# Designing an antibody Fv against a PIN family toxin

The target is a PIN family toxin component of a toxin-antitoxin system from the Microgenomates group.

Target sequence: MEDNLPRIVIDTNVIISALVFGGNSKIIIEKLIKREFIAYTSPQLISELLEILLQKFNFSDEMIKKVEVQINSLSHVVYPTVEINIARDRDDNRVLEVAEESESSIIVTGDKDLLSLKVYKNIIIMNPKVFLEIIGN

Starting Fv, numbered sequentially along each chain: VH: EVQLVESGGGLVQPGGSLKLSCAASGFDDDAYIINWVRQAPGKGLEWVARIIDSSLIPDTYYADSVKDRFTISRDDSKNTAYLQMNNLKTEDTAVYYCARPDAEGYSPFAYWGQGTLVTVSS VL: QTVVTQEPSLTVSPGGTVTLTCGSSTGAVTTDHNANWVQQKPGQAPRGLIGSTSERYSGTPARFSGSLLGGKAALTLSGVQPEDEAEYYCLLGYSDSNVFGGGTKLTVL

This is the structural model for those sequences.
């Protein structure tokens, strides 16, 4: 039942890792495709993802559009209205904003600055390996 | 230690074929993006091909100079990329390098192999 | 037919500053071209220095910086060392291809 599924935010670096480097991040995206949890994102997080794929990996325009369509189809898009400024990196604050707006309980990230927070309000911040252990990989 | 090793180079006549390999070892991850770059003797670098061997968004790209003659591929179980070169021409004579990205900084040409020499001569 | 243009050679004194440029035949170079700079010393494999216009690769000395300057990608070396004598290639990305410049031979005298 979808009502009992974990509600999470997947940081941009995990999605990039799944697309380019595989490993635990790939397994997380495969579980998302199978609808084993509910993922939330925002226009800002999607834009960050697509800019990195273009500007660091030279993904073609066709590939960028495919990734955008897939992420939108796999995720619920939210539009946070409250700014959060507790992380040093502005992009990390965008992840926190999505998690708070969506009432997600988990953030999955490889970013050491976000991981160092451990918990933000009632939101648990963990790496891909820990997340897979929790959901029964 | 991390390592990329190209192999399969050699002497071939025009119109012939060779298959190059790029074997990766010692990495903590399986980079799905591999680039081939070549350098003709005494000349500069030339980008040849790229593969994105992601089961999620697979794709391949080729320089115009090799399109329809070269095919890039990858075997994930061996962590090895390949460059099948057909209908070889004398202008394909070069040292062929493979390169892969670094996961930490997303630097697309972070690791290079030592190169393998392909000589196309009649 | 896309051409990426670099100075063929430049000379700089030890401790000096030099800027290498990288132009595109298609027009101004932007961040979407994902300029990468690659160093190659004689008899060695190439080494990546900078990607995404200005981002240093791991292990790239701080004296190397990348930027956009006057519609071109630029590599600036400040406080040049003798070991910086090498050939430097610029790589620009386009929608379906990547193109290297002809390379700049940097001489440190």
């Amino acid at each position: 039942m979808e009502d009992n599924l974990p509600r999470i935010v997947i940081d941009t670096n995990v999605i990039i890792s799944a697309l380019v480097f595989g490993g635990n991040s790939k397994i997380i995206i495969e579980k998302l495709i199978k609808r084993e949890f509910i993922a939330y994102t925002s226009p800002q997080l999607i834009s960050e993802l697509l800019e990195i794929l273009l500007q660091k990996f030279n993904f073609s325009d066709e590939m960028i559009k495919k990734v955008e369509v897939q992420i939108n189809s796999l995720s619920h898009v939210v539009y946070p209205t409250v700014e959060i400024n507790i992380a040093r990196d502005r992009d990390d604050n965008r992840v926190l904003e999505v998690a708070e707006e969506s009432e997600s309980s988990i953030i999955v990230t490889g970013d050491k600055d976000l991981l160092s927070l451990k918990v933000y309000k009632n939101i648990i911040i963990m790496n891909p390996k820990v997340f897979l252990e929790i959901i029964g990989n | 230690e991390v390592q990329l090793v190209e192999s399969g180079g050699g002497l071939v006549q025009p119109g012939g074929s060779l298959k190059l390999s790029c074997a990766a070892s010692g990495f903590d991850d399986d980079a799905y993006i591999i680039n081939w770059v070549r350098q003709a003797p005494g000349k500069g670098l030339e980008w040849v091909a790229r593969i994105i061997d992601s089961s999620l968004i697979p794709d391949t790209y080729y320089a115009d100079s090799v399109k329809d003659r070269f095919t890039i591929s990858r075997d994930d179980s061996k962590n090895t990329a390949y460059l099948q070169m057909n209908n070889l021409k004398t202008e394909d004579t070069a040292v062929y390098y493979c390169a892969r990205p670094d996961a930490e900084g997303y630097s697309p040409f972070a690791y290079w192999g030592q190169g393998t020499l392909v000589t196309v001569s009649s | 037919q896309t051409v990426v243009t670099q100075e063929p050679s430049l000379t700089v004194s030890p401790g000096g500053t030099v800027t290498l440029t990288c132009g595109s035949s298609t027009g101004a170079v932007t961040t979407d071209h994902n300029a990468n700079w690659v160093q190659q010393k004689p008899g060695q494999a190439p080494r990546g220095l900078i990607g995404s216009t200005s981002e240093r690769y791991s292990g790239t000395p701080a004296r190397f910086s990348g930027s956009l300057l006057g519609g071109k990608a630029a590599l600036t070396l400040s406080g040049v060392q003798p070991e910086d004598e090498a050939e430097y290639y610029c790589l620009l990305g386009y929608s379906d291809s990547n193109v290297f410049g002809g390379g700049t031979k940097l001489t440190v005298l």

All structures and outcomes here are predicted by models, and none has been checked by experiment.

## CDR-H1 and neighboring loops

Problem: What happens with VH Ala31→Ile and VL Thr31→Gln, each in its chain's first CDR?

Solution: Computed binding goes down. VL Gln31 makes fuller contact with target Gln55, but VH Ile31 loses alanine's contact with target Phe21, perhaps because a branched side chain fits poorly.

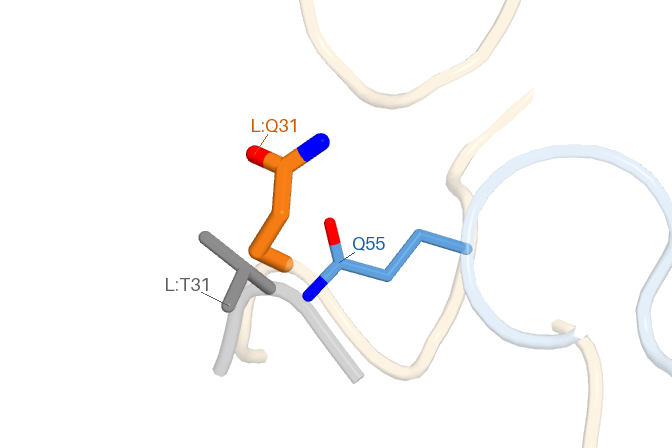
VL Thr31→Gln beside target Gln55, with the old side chain gray, the new orange and target residues blue. In every panel, a dashed line is a polar contact in that particular model; the text goes by what most predictions agree on, which may be fewer bonds.

Problem: How does VH Arg100→Asn in CDR-H3 fare with VL Asn34→Asp in CDR-L1?

Solution: This variant scores far below the parent. Originally, VH Arg100 grazes target Phe21, and VL Asn34 hydrogen-bonds to target Asn58. The variant cannot be placed reliably, so contacts cannot explain the drop.

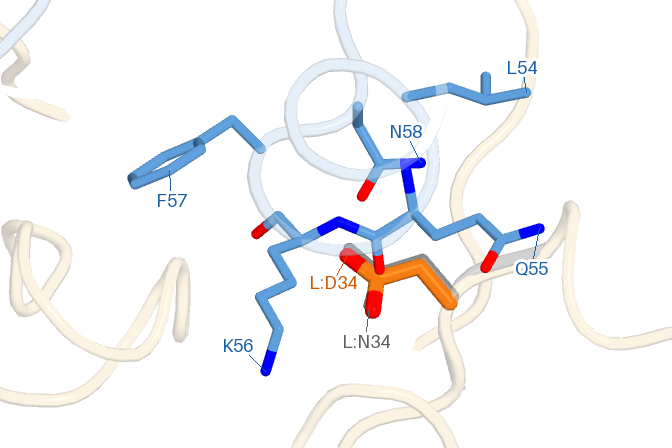
VL Asn34→Asp, overlaid on the parent's pose, near target Gln55, Lys56 and Asn58.

Problem: What does enlarging a CDR-H1 ring through VH Tyr32→Trp do?

Solution: Predicted affinity decreases sharply. Tryptophan keeps the backbone hydrogen bond to target Val20 but loses tyrosine's packing against target Val20 and Phe21. VH Ser54 also loses its bond to the target Leu19 backbone, suggesting that the new ring unsettles neighboring contacts.

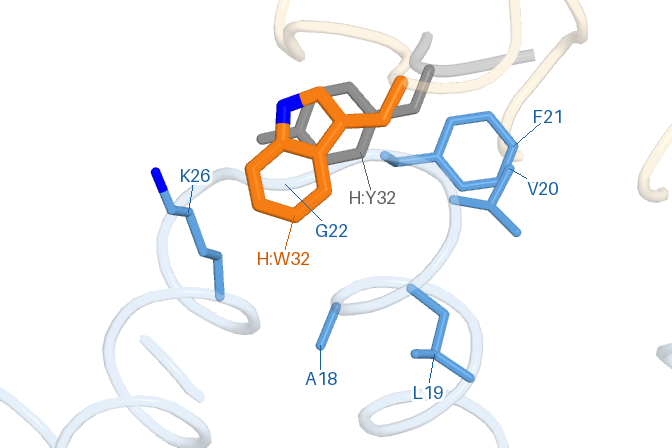
VH Tyr32→Trp beside target Val20, Phe21, Gly22 and Lys26.

Problem: What about VH Ala103→Met with VL Gly93→Thr, in the CDR3 loops?

Solution: The pair is computed to be strongly unfavorable. In the parent, VH Ala103 rests against target Phe21, and VL Gly93 skims target Asn58. Either site may lack room, but no dependable structure emerges to show it.

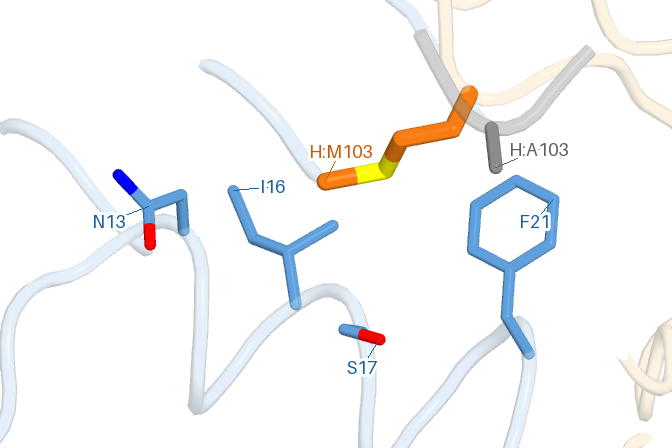
VH Ala103→Met near target Asn13, Ile16 and Phe21.

## CDR-L3 and the VH loops

Problem: What follows from VL Asp96→Gly in CDR-L3?

Solution: Computed binding goes up, and this variant becomes the parent. Aspartate has no steady contact, whereas glycine's backbone hydrogen-bonds to target Asn58. VL Ser97 and VL Asn98 also gain bonds to that residue, while VL Asn34 loses its own. Removing the carboxylate may let the loop settle closer.

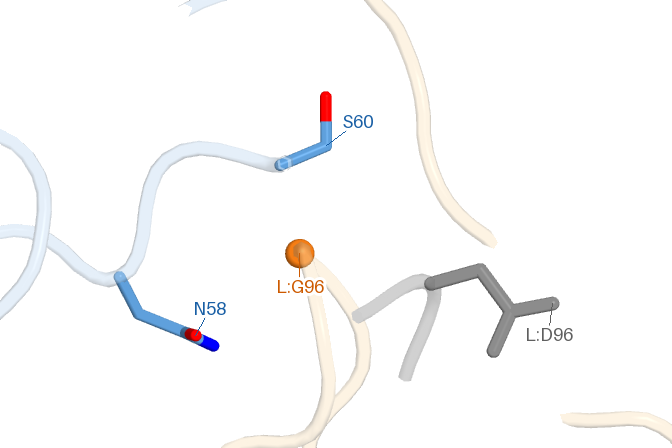
VL Asp96→Gly near target Asn58 and Ser60, with the old binder overlaid on the new pose.

Problem: What if two more aspartates go, through VH Asp29→Tyr and VH Asp59→Val?

Solution: These replacements are predicted to diminish binding greatly. They keep their respective partners, target Phe21 and Met63, but VH Arg50 and VH Ser54 lose bonds to the target backbone at Phe57 and Leu19. Neither replacement can be blamed alone.

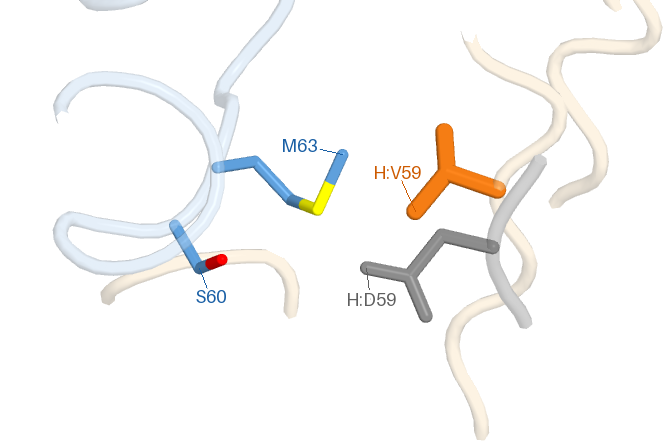
VH Asp59→Val beside target Ser60 and Met63.

Problem: How does a smaller ring, VH Tyr32→His, compare?

Solution: It scores below the parent. Histidine retains target Val20 but loses target Phe21, and the bond from VH Ser54 disappears again. Tyrosine seems to support the surrounding contacts better than either alternative.

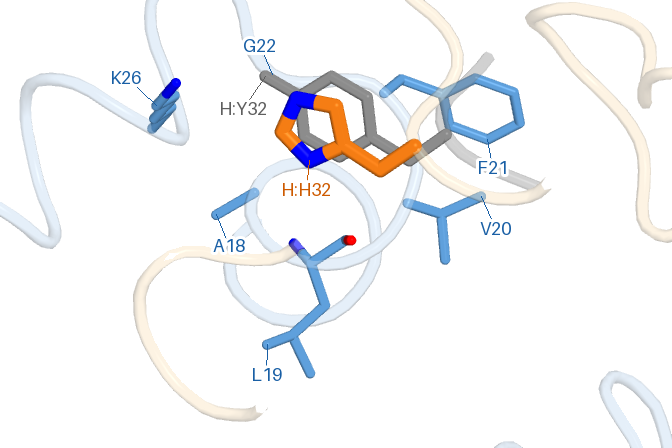
VH Tyr32→His beside target Val20, Phe21 and Lys26.

## CDR-H2 and its surroundings

Problem: What do VH Ser55→Ile and VH Ile57→Val do in CDR-H2?

Solution: Predicted affinity increases, and both are carried forward. VH Ile55 trades serine's hydrogen bond to target Lys26 for packing along the target helix at Lys26, Ile29, Glu30 and Ile33. VH Val57 leaves target Leu19 but keeps Phe59, Met63 and Val67 and adds Lys66. Broader nonpolar contact plausibly explains the joint gain.

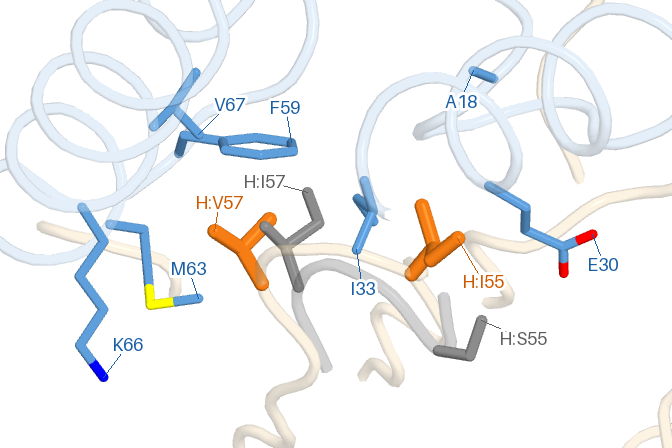
VH Ser55→Ile and VH Ile57→Val among target Glu30, Ile33, Met63 and Val67.

Problem: What comes of VH Ile33→Leu in CDR-H1 with VL Asn98→Trp in CDR-L3?

Solution: Together they are predicted to boost binding, giving a new parent. VH Leu33 keeps contact with target Val20 and Phe57, while VL Trp98 lies against target Asn58 instead of hydrogen-bonding to it. Either could improve the fit.

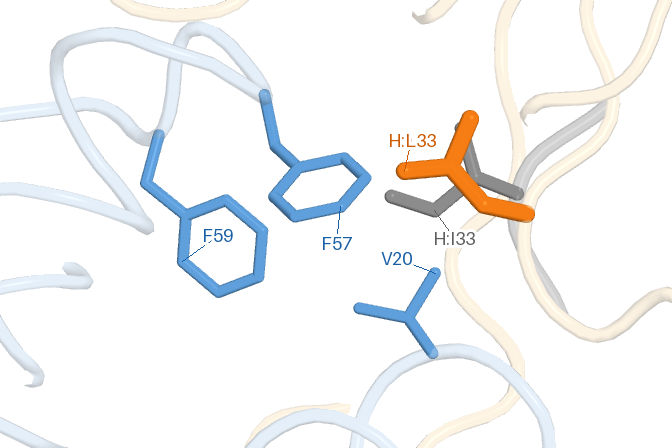
VH Ile33→Leu beside target Val20, Phe57 and Phe59.

Problem: And VH Leu33→Asp with VH Ile55→Val?

Solution: Computed binding goes down. VH Asp33 scarcely reaches target Val20 and Phe57, and VH Val55 shifts from target Glu30 and Ile33 to Lys26 and Ile29. A charge facing hydrophobic residues is a likely cost, though it is not isolated here.

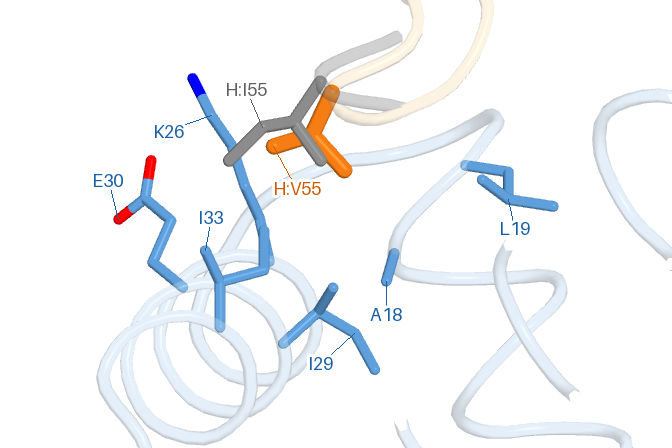
VH Ile55→Val near target Lys26, Ile29, Glu30 and Ile33.

Problem: Where does VH Leu56→Met with VL Asn34→Leu land?

Solution: It scores about level with the parent, which stays. VH Met56 keeps target Leu19 and Ile29 while exchanging Ile33 for Gln70 and Ile71. VL Leu34 swaps a bond to the target Gln55 backbone for packing against Gln55 and Asn58. These trades may cancel.

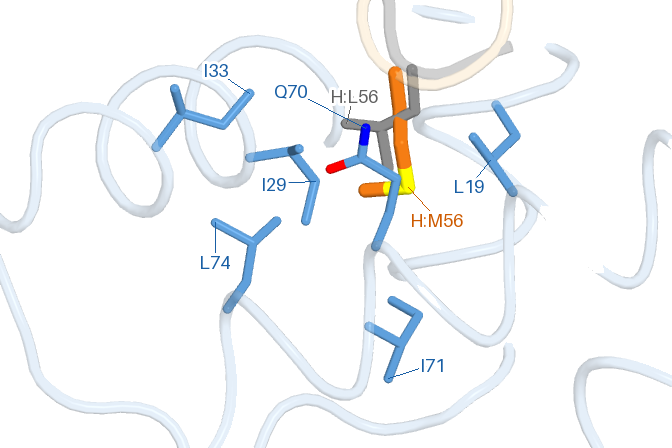
VH Leu56→Met among target Leu19, Ile29, Gln70 and Ile71.

Problem: What is the effect of VH Val57→Gly with VL Ser97→Arg?

Solution: Predicted affinity is essentially unchanged, and neither is kept. VH Gly57 gives up target Met63, Lys66 and Val67, although VH Leu56 picks up target Met63, perhaps compensating. VL Arg97 still bonds to target Asn58 through its own backbone.

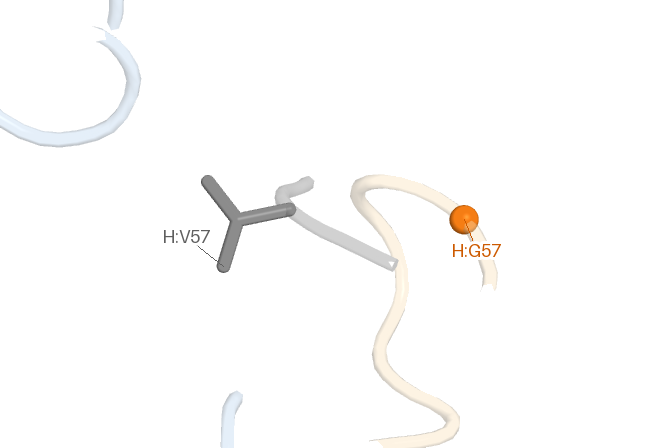
VH Val57→Gly, with the old binder overlaid on the new pose.

## The CDR3 loops

Problem: How does CDR-H3 respond to VH Pro101→Tyr?

Solution: The replacement is computed to be highly unfavorable. Tyrosine keeps target Phe21 and Phe57 and adds a bond to the target Lys56 backbone. However, VH Asp30 and VH Tyr32 lose their backbone bonds to target Phe21 and Val20, so the bulkier ring may displace CDR-H1.

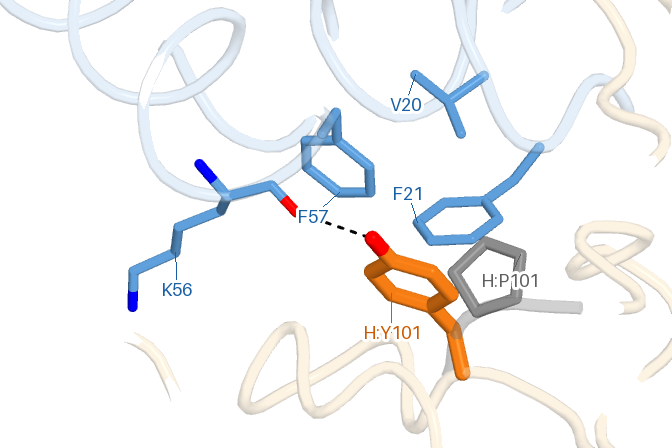
VH Pro101→Tyr among target Val20, Phe21, Lys56 and Phe57.

Problem: What do VL Gly93→Ser and VL Gly96→Gln change?

Solution: Computed binding holds roughly steady, and the parent remains. VL Ser93, like glycine, only brushes target Asn58. VL Gln96 exchanges bonds to that residue for contact with target Ser60, suggesting that glycine itself is not essential here.

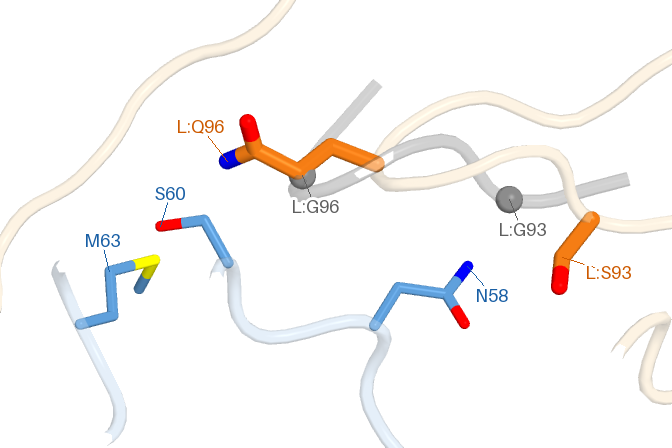
VL Gly93→Ser and VL Gly96→Gln near target Asn58, Ser60 and Met63.

Problem: How does VL Trp98→Tyr fare?

Solution: The variant scores about the same as the parent and is not adopted. Both rings lie against target Asn58, so either aromatic face appears to serve.

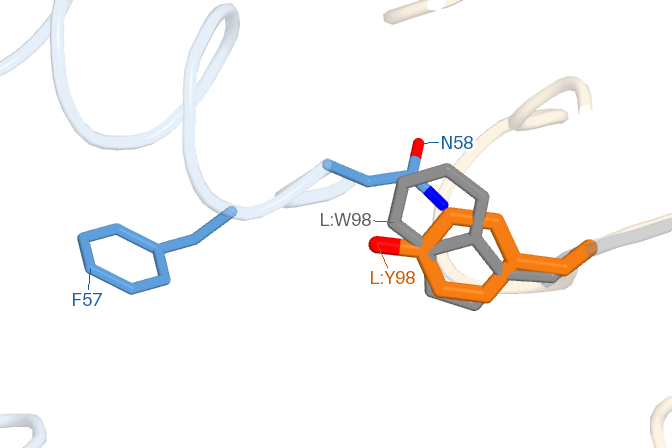
VL Trp98→Tyr beside target Phe57 and Asn58.

## The whole interface

The best design scores far above the start in predicted binding. It carries VH Ile33→Leu, VH Ser55→Ile, VH Ile57→Val, VL Asp96→Gly and VL Asn98→Trp.

Final sequence: VH: EVQLVESGGGLVQPGGSLKLSCAASGFDDDAYLINWVRQAPGKGLEWVARIIDSILVPDTYYADSVKDRFTISRDDSKNTAYLQMNNLKTEDTAVYYCARPDAEGYSPFAYWGQGTLVTVSS VL: QTVVTQEPSLTVSPGGTVTLTCGSSTGAVTTDHNANWVQQKPGQAPRGLIGSTSERYSGTPARFSGSLLGGKAALTLSGVQPEDEAEYYCLLGYSGSWVFGGGTKLTVL

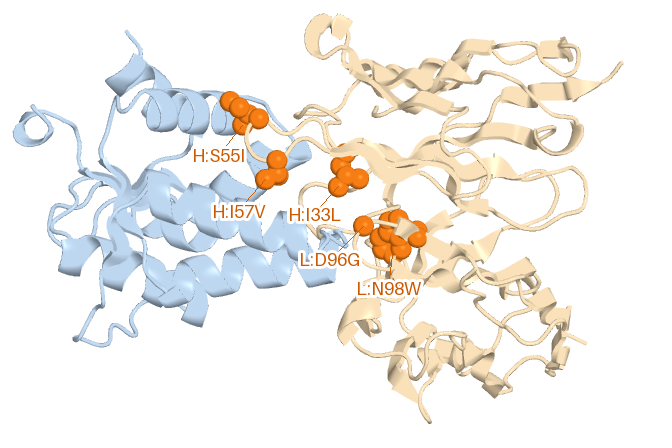
The final complex, with the target pale blue, the binder pale orange and changed side chains as orange spheres.

The predictions favor covering target Val20, Phe21 and Phe57 with closely fitted, largely nonpolar side chains: VH Tyr32, Leu33, Pro101, Ala103 and the unvaried Tyr106. Hydrophobic residues at VH 55 and 56 suit the target helix around Ile29 and Ile33, while VH 57 seems more permissive.

Around target Asn58, they favor hydrogen bonds from VH Arg50 and the CDR-L3 backbone, an uncharged VL 96 and probably an aromatic VL 98. They disfavor tryptophan or histidine at VH 32 and tyrosine at VH 101. Paired replacements also caution against charge at VH 33, bulk at VH 31 or 103, and changes that cost VH Ser54 its bond to target Leu19.